# Mutating a minibinder against a HEPN domain protein

The target is a MAE-28990/MAE-18760-like HEPN domain-containing protein from Roseobacteraceae.

Target sequence: MTQNMTDQSEAPGTIAEMKEAVGSLFMLWSRVEADLVKALAELSGPPKADTPHGIGRTLAAWKALHEDIAGRGTDHLEVVCALHGHLAGALRVRNAIAHGLESYGIAGSDGSGEAYFQCRLKDAPEVITLRHLKACLSRLAGARMHISRLTYAALHPGERGLQSLYDDVTDLMRRHED

Starting binder: MREVYENFKAMLKRNKKEWKKAIKRLEKVLKRQKESGGPKEFIGIVEMLISSYKNLIAEGEIELKAFKKAADEQ

Backbone model:
């Protein structure tokens, strides 16, 4: 097979792209989980052996710790909850594919439609499209910076905490590649 | 394809309710932070999250139409 994508068919290229996106999703989640563990350690001190087990428990612990530090009814916690919602949604996608995959296909009779996985998680249907997978990757990639910024803000309450982190990032971006 | 469409529709309905609530809560945060002169970086996070939720809704509606067309063609 010289090239699977030379005829502009959506079927072969789209399925390959879907598989690649799934691989990237699992890899990126490993990085996000490490970021969350680091955030927990910075917020509460070095973790004990066998602290939060698994991505879901780590994410829940992260949110709970911000609630303990910032308190209910704060704008900080509202932002943490919103970011948690994004991460939980992306985790649901990952779990649906990992544990609930039932079938896959391409919308449209000519193979030109969106590729999708049809999944079921806890008796709820989850239809995961290539577009949705790419959105999850984008959300996870963006979330890594937000996790760090929210950790800093929680440890340095007030506007100077976030501004200091912003200033550090800005200085880093001005540097030349060496 | 009718089953995929119905499953996607049900999923999108559940998710949109949740996403719209998040947007409303974040818009309140954004208004308070701008009025009180809150940190620019924090305001930026809020704006990015609002945009992300809005994009999820808009993209979902586009995909729903595509699945409906595919289902109707069969």
């Amino acid at each position: 097979m010289t090239q699977n994508m030379t005829d502009q068919s959506e079927a072969p290229g789209t399925i390959a792209e879907m598989k690649e996106a799934v691989g990237s999703l699992f890899m990126l989640w490993s990085r996000v989980e490490a970021d969350l563990v680091k955030a927990l350690a910075e917020l509460s001190g070095p973790p004990k052996a066998d602290t939060p087990h698994g991505i879901g428990r780590t994410l829940a612990a992260w949110k709970a710790l911000h609630e303990d530090i910032a308190g209910r009814g704060t704008d900080h916690l509202e932002v943490v909850c919103a970011l948690h919602g994004h991460l939980a949604g992306a985790l649901r996608v990952r779990n649906a594919i990992a544990h609930g995959l039932e079938s896959y296909g391409i919308a449209g009779s000519d193979g030109s439609g969106e590729a999708y996985f049809q999944c079921r998680l806890k008796d709820a249907p989850e239809v995961i499209t290539l577009r949705h997978l790419k959105a999850c990757l984008s959300r996870l990639a963006g979330a890594r910076m937000h996790i760090s910024r929210l950790t800093y803000a929680a440890l340095h309450p007030g506007e100077r905490g976030l501004q200091s982190l912003y200033d550090d990032v800005t200085d880093l971006m001005r540097r030349h590649e060496d | 394809m009718r089953e995929v469409y119905e499953n996607f529709k049900a999923m999108l309905k559940r998710n949109k309710k949740e996403w719209k609530k998040a947007i409303k809560r974040l818009e309140k945060v954004l208004k308070r932070q701008k009025e009180s002169g809150g940190p620019k970086e924090f305001i930026g996070i809020v704006e990015m999250l609002i945009s992300s939720y809005k994009n999820l809704i808009a993209e979902g509606e586009i995909e729903l139409k595509a699945f409906k067309k595919a289902a109707d063609e069969q």

All structures and effects on binding described here are computed predictions, not measurements.

## Design 1: Positions 25, 41 and 59

R to H at position 25, E to N at position 41 and E to A at position 59: a far worse predicted binder. In the starting design, binder R25 and E41 form salt bridges with target E78 and R149, respectively, and binder E59 rests against target R131. The mutant cannot be placed reliably on the target. Lost charge pairing is a plausible cause, but no single mutation can be blamed. The starting design remains the incumbent, the best so far.

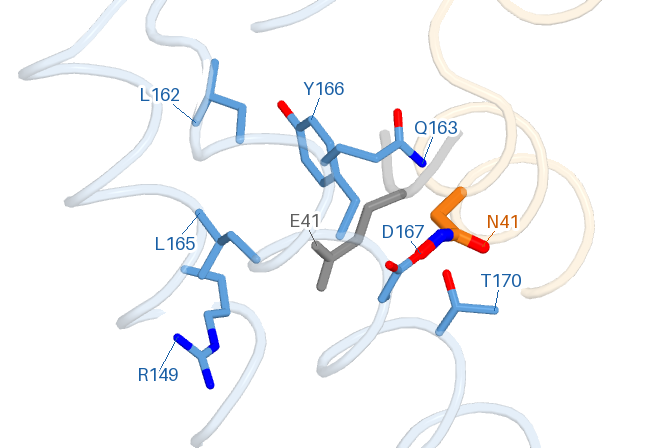
E to N at position 41, with the old side chain gray, the new one orange and target residues, including R149 and Y166, blue. These views use one predicted model apiece and draw its polar contacts as dashes; the text goes by what most predictions agree on, which may be fewer bonds.

## Design 2: Position 63

Relative to the incumbent, E to Y at position 63 is predicted to make a much poorer binder. The glutamate hydrogen-bonds to target T129 and pairs with target R131, though it lies near the like-charged target E114. Tyrosine touches these same residues but trades those polar bonds for a hydrogen bond to E114. Removing the repulsion is evidently not enough, and the ring may be too bulky here.

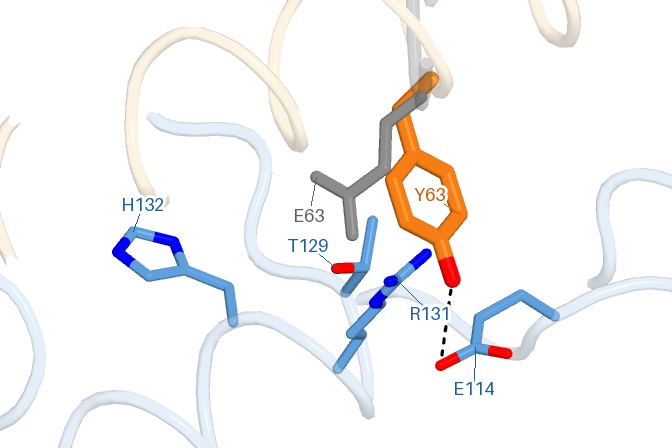
E to Y at position 63, with target E114, T129, R131 and H132.

## Design 3: Positions 25, 40 and 67

Predicted affinity following R to N at position 25, K to R at position 40 and F to I at position 67 turns out much lower. Binder K40 has no lasting target contact, whereas F67 covers target A107, Y116, V127 and T129. Asparagine cannot keep the salt bridge to target E78, and isoleucine offers less surface than phenylalanine. Either could matter, but the modelled complex is too uncertain to tell.

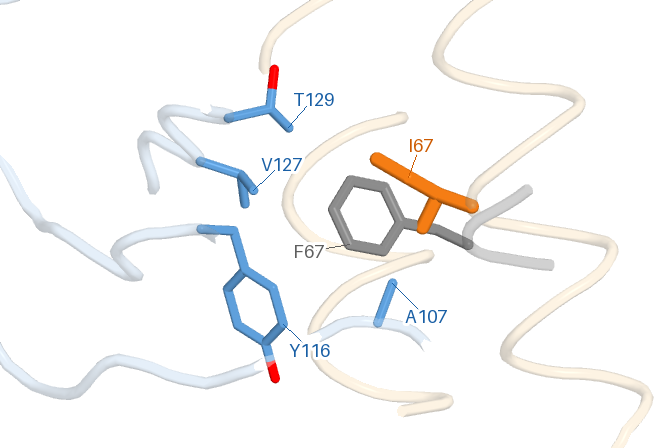
F to I at position 67, with target A107, Y116, V127 and T129.

## Design 4: Position 51

S to A at position 51: a better predicted binder. Neither side chain, in the binder's second helix, keeps contact with the target, although binder L26 now reaches target V79. Alanine favors helices more than serine does, so the benefit may come from a steadier fold. This design becomes the incumbent.

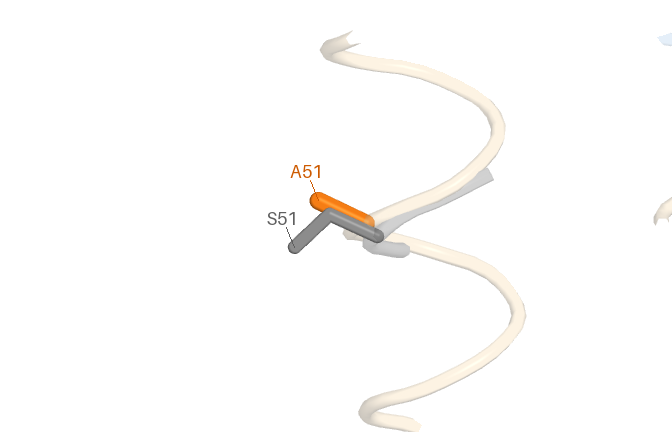
S to A at position 51, with no target residue near enough to draw.

## Design 5: Positions 25, 33 and 67

Relative to the incumbent, R to Q at position 25, Q to F at position 33 and F to M at position 67 are expected to make a much poorer binder. Beforehand, binder R25 only grazes target E78, Q33 hydrogen-bonds to target D75, and F67 covers the patch around target Y116. No trustworthy arrangement emerges for the mutant. Phenylalanine cannot replace glutamine's hydrogen bond, which may contribute, but the mutations cannot be separated.

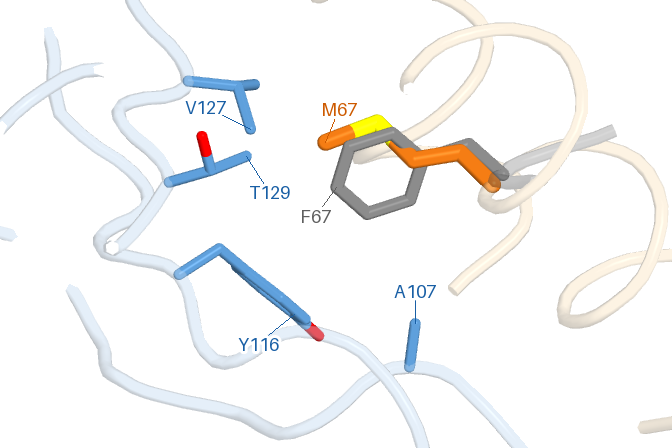
F to M at position 67, overlaid on the earlier design's pose, with target A107, Y116, V127 and T129.

## Design 6: Position 11

Computed affinity following M to Y at position 11 turns out lower. In the first helix, methionine lies against target E126 and V127. Tyrosine gives up that packing and hydrogen-bonds to target H132, while several contacts shift elsewhere. A flexible, nonpolar chain seems to suit this target strand better than a rigid ring.

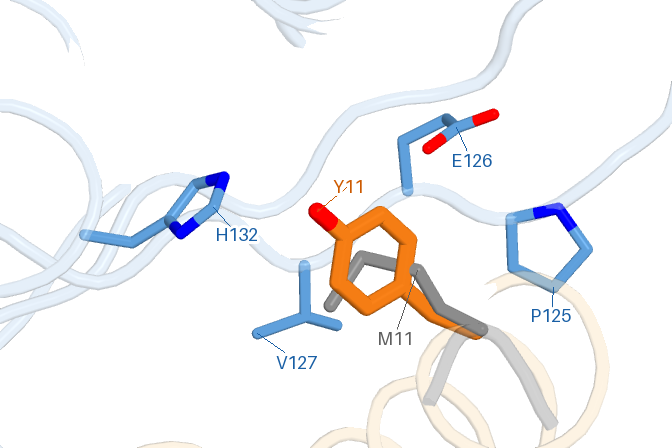
M to Y at position 11, with target P125, E126, V127 and H132.

## Design 7: Position 56

L to I at position 56: a far worse predicted binder. Both residues touch target R139 from the second helix, so the direct contact does not explain the drop. Isoleucine branches closer to the backbone and may disturb the helix, which would fit binder Y53 losing its packing against target A82.

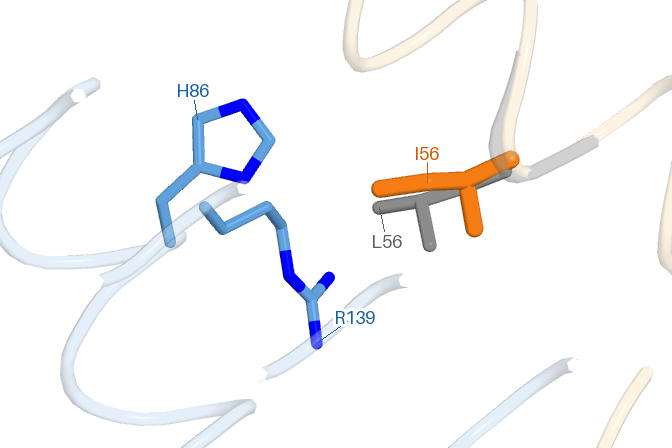
L to I at position 56, with target H86 and R139.

## Design 8: Position 32

Relative to the incumbent, R to K at position 32 is predicted to make a much poorer binder. Lysine keeps the salt bridge from the first helix to target D75 and also presses against that residue, while binder L26 loses touch with target V79. These small changes leave the large penalty unexplained, though arginine's longer reach and broad charged group may offer better geometry.

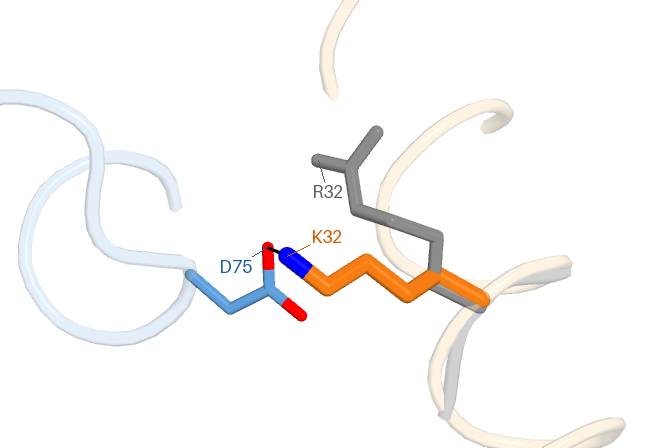
R to K at position 32, with target D75.

## Design 9: Position 48

Modelled affinity following M to Y at position 48 turns out higher. Methionine, in the second helix, rests on target H146. Tyrosine keeps that contact, extends over target G142 and hydrogen-bonds to the backbone of target R139. Glycine has no side chain, so it probably leaves room for the ring while the hydroxyl anchors it. Neighboring binder residues I45 and L49 also gain packing. The new incumbent carries Y48 and A51.

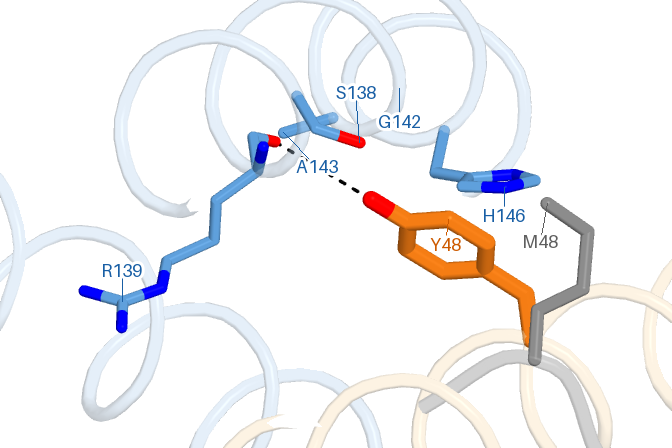
M to Y at position 48, with target residues including R139, G142 and H146.

## Design 10: Position 53

Y to F at position 53: essentially no change in predicted binding. Either ring sits against target A82 and H86, but phenylalanine cannot make tyrosine's hydrogen bonds to the target backbone. The ring's packing therefore appears to matter more than the hydroxyl. The incumbent keeps Y53.

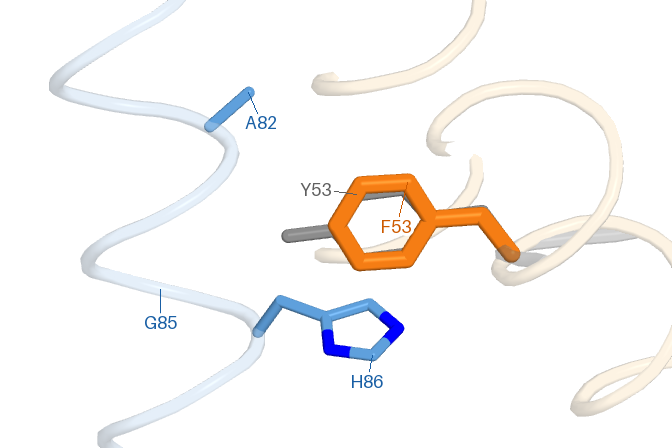
Y to F at position 53, with target A82, G85 and H86.

## Design 11: Position 26

Relative to the incumbent, L to Y at position 26 is expected to make a much poorer binder. Leucine projects from the first helix onto target A82, whereas the mutant has no dependable placement. The larger, more polar tyrosine may not fit where binder and target helices meet.

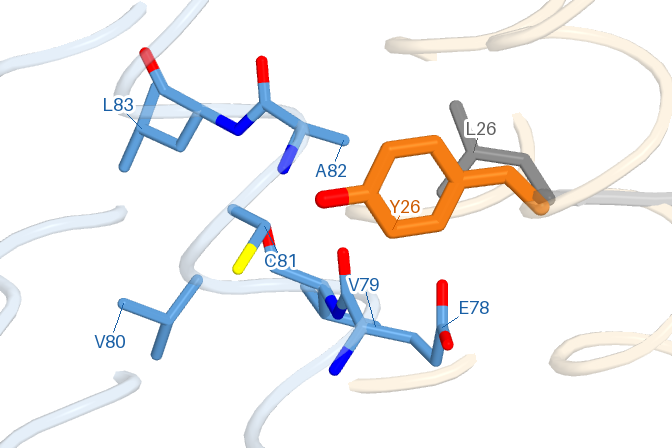
L to Y at position 26, overlaid on the earlier design's pose, with target residues including E78, V79 and A82.

## Design 12: Positions 62, 63 and 67

Predicted affinity following I to K at position 62, E to S at position 63 and F to L at position 67 turns out higher. All lie late in the second helix. Binder I62 only brushes target R131, while K62 lies against it despite their like charges. Binder S63 gives up the salt bridge to target R131, keeps a hydrogen bond to target T129 and replaces repulsion from target E114 with a hydrogen bond. Binder L67 leaves phenylalanine's patch and touches target E114.

A small, neutral partner for E114 may help, but none of these mutations is tested alone. All pass into the new incumbent.

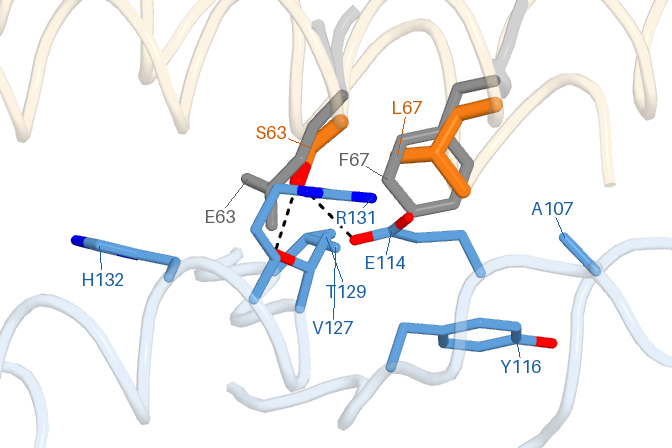
E to S at position 63 and F to L at position 67, with target residues including E114, Y116, T129 and R131.

## Design 13: Position 26

L to A at position 26: a far worse predicted binder. Leucine touches target V79 and A82 in this incumbent, and alanine reaches neither. Together with the tyrosine result, this suggests that the site needs a nonpolar side chain of intermediate size.

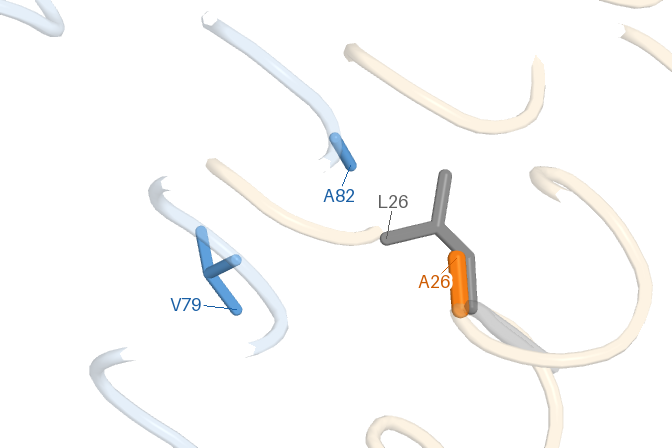
L to A at position 26, with target V79 and A82.

## Design 14: Position 46

Relative to the incumbent, V to L at position 46 is computed to make a poorer binder. Valine, in the second helix, scarcely reaches target V79. Leucine settles against it, but binder L26 loses its own contact there. The added bulk may simply crowd a neighbor.

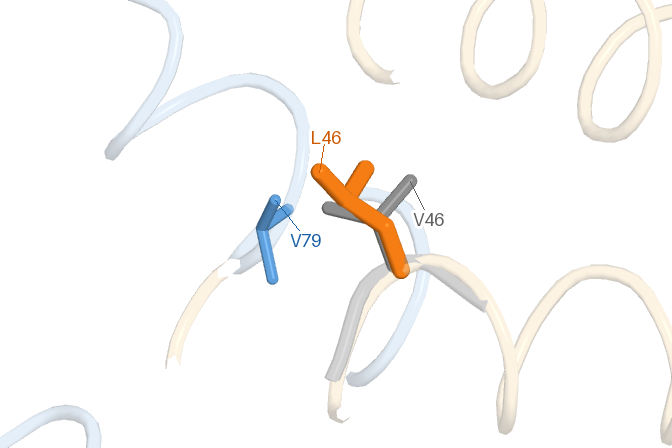
V to L at position 46, with target V79.

## Design 15: Position 1

Predicted affinity following M to F at position 1 turns out about unchanged. Both side chains lie against target A107 and Y116, suggesting that the binder's terminal loop accommodates either nonpolar shape. The incumbent keeps M1.

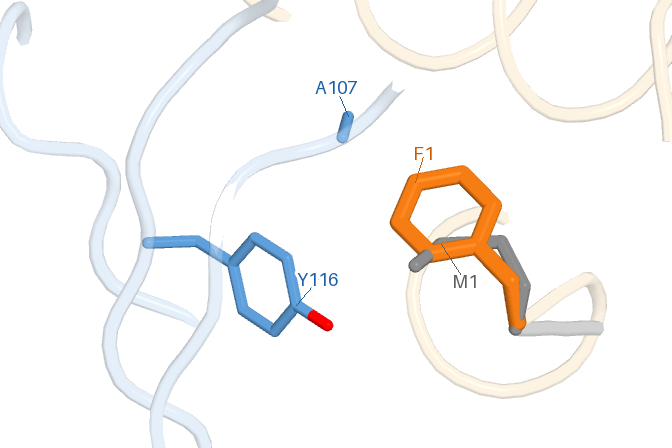
M to F at position 1, with target A107 and Y116.

## The final design and what the target wants

Design 12 is the best overall and is predicted to bind far better than the start. It carries Y48, A51, K62, S63 and L67.

Final binder: MREVYENFKAMLKRNKKEWKKAIKRLEKVLKRQKESGGPKEFIGIVEYLIASYKNLIAEGEKSLKALKKAADEQ

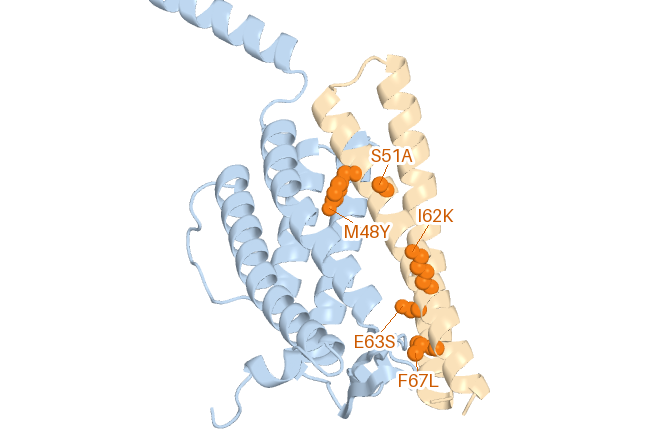
The final complex, with the target pale blue, the binder pale orange and side chains that differ from the start as orange spheres.

Along the target helix from D75 to H86, the predictions favor closely fitted nonpolar side chains flanked by polar partners for the acidic residues. Binder position 26 prefers leucine, position 53 accepts tyrosine or phenylalanine, and position 32 prefers arginine to lysine opposite target D75. Binder R25 and Q33 add polar contacts, though neither is mutated alone. Binder F42, I45 and L49 supply further, untested packing against the target's helices.

Near target G142, the predictions favor tyrosine at binder position 48, supported by alanine at 51 and leucine at 56. On the target's strands, they favor methionine at binder position 11 and, as a set, K62, a small polar S63 and L67. Position 1 accepts methionine or phenylalanine.

The predictions argue against tyrosine at binder positions 11, 26 and 63, alanine at 26, leucine at 46 and isoleucine at 56, and against removing the charges at 25, 41 and 59 together. Even mutations that conserve charge or hydrophobicity can sharply lower predicted affinity, so side-chain shape deserves as much attention as chemical class.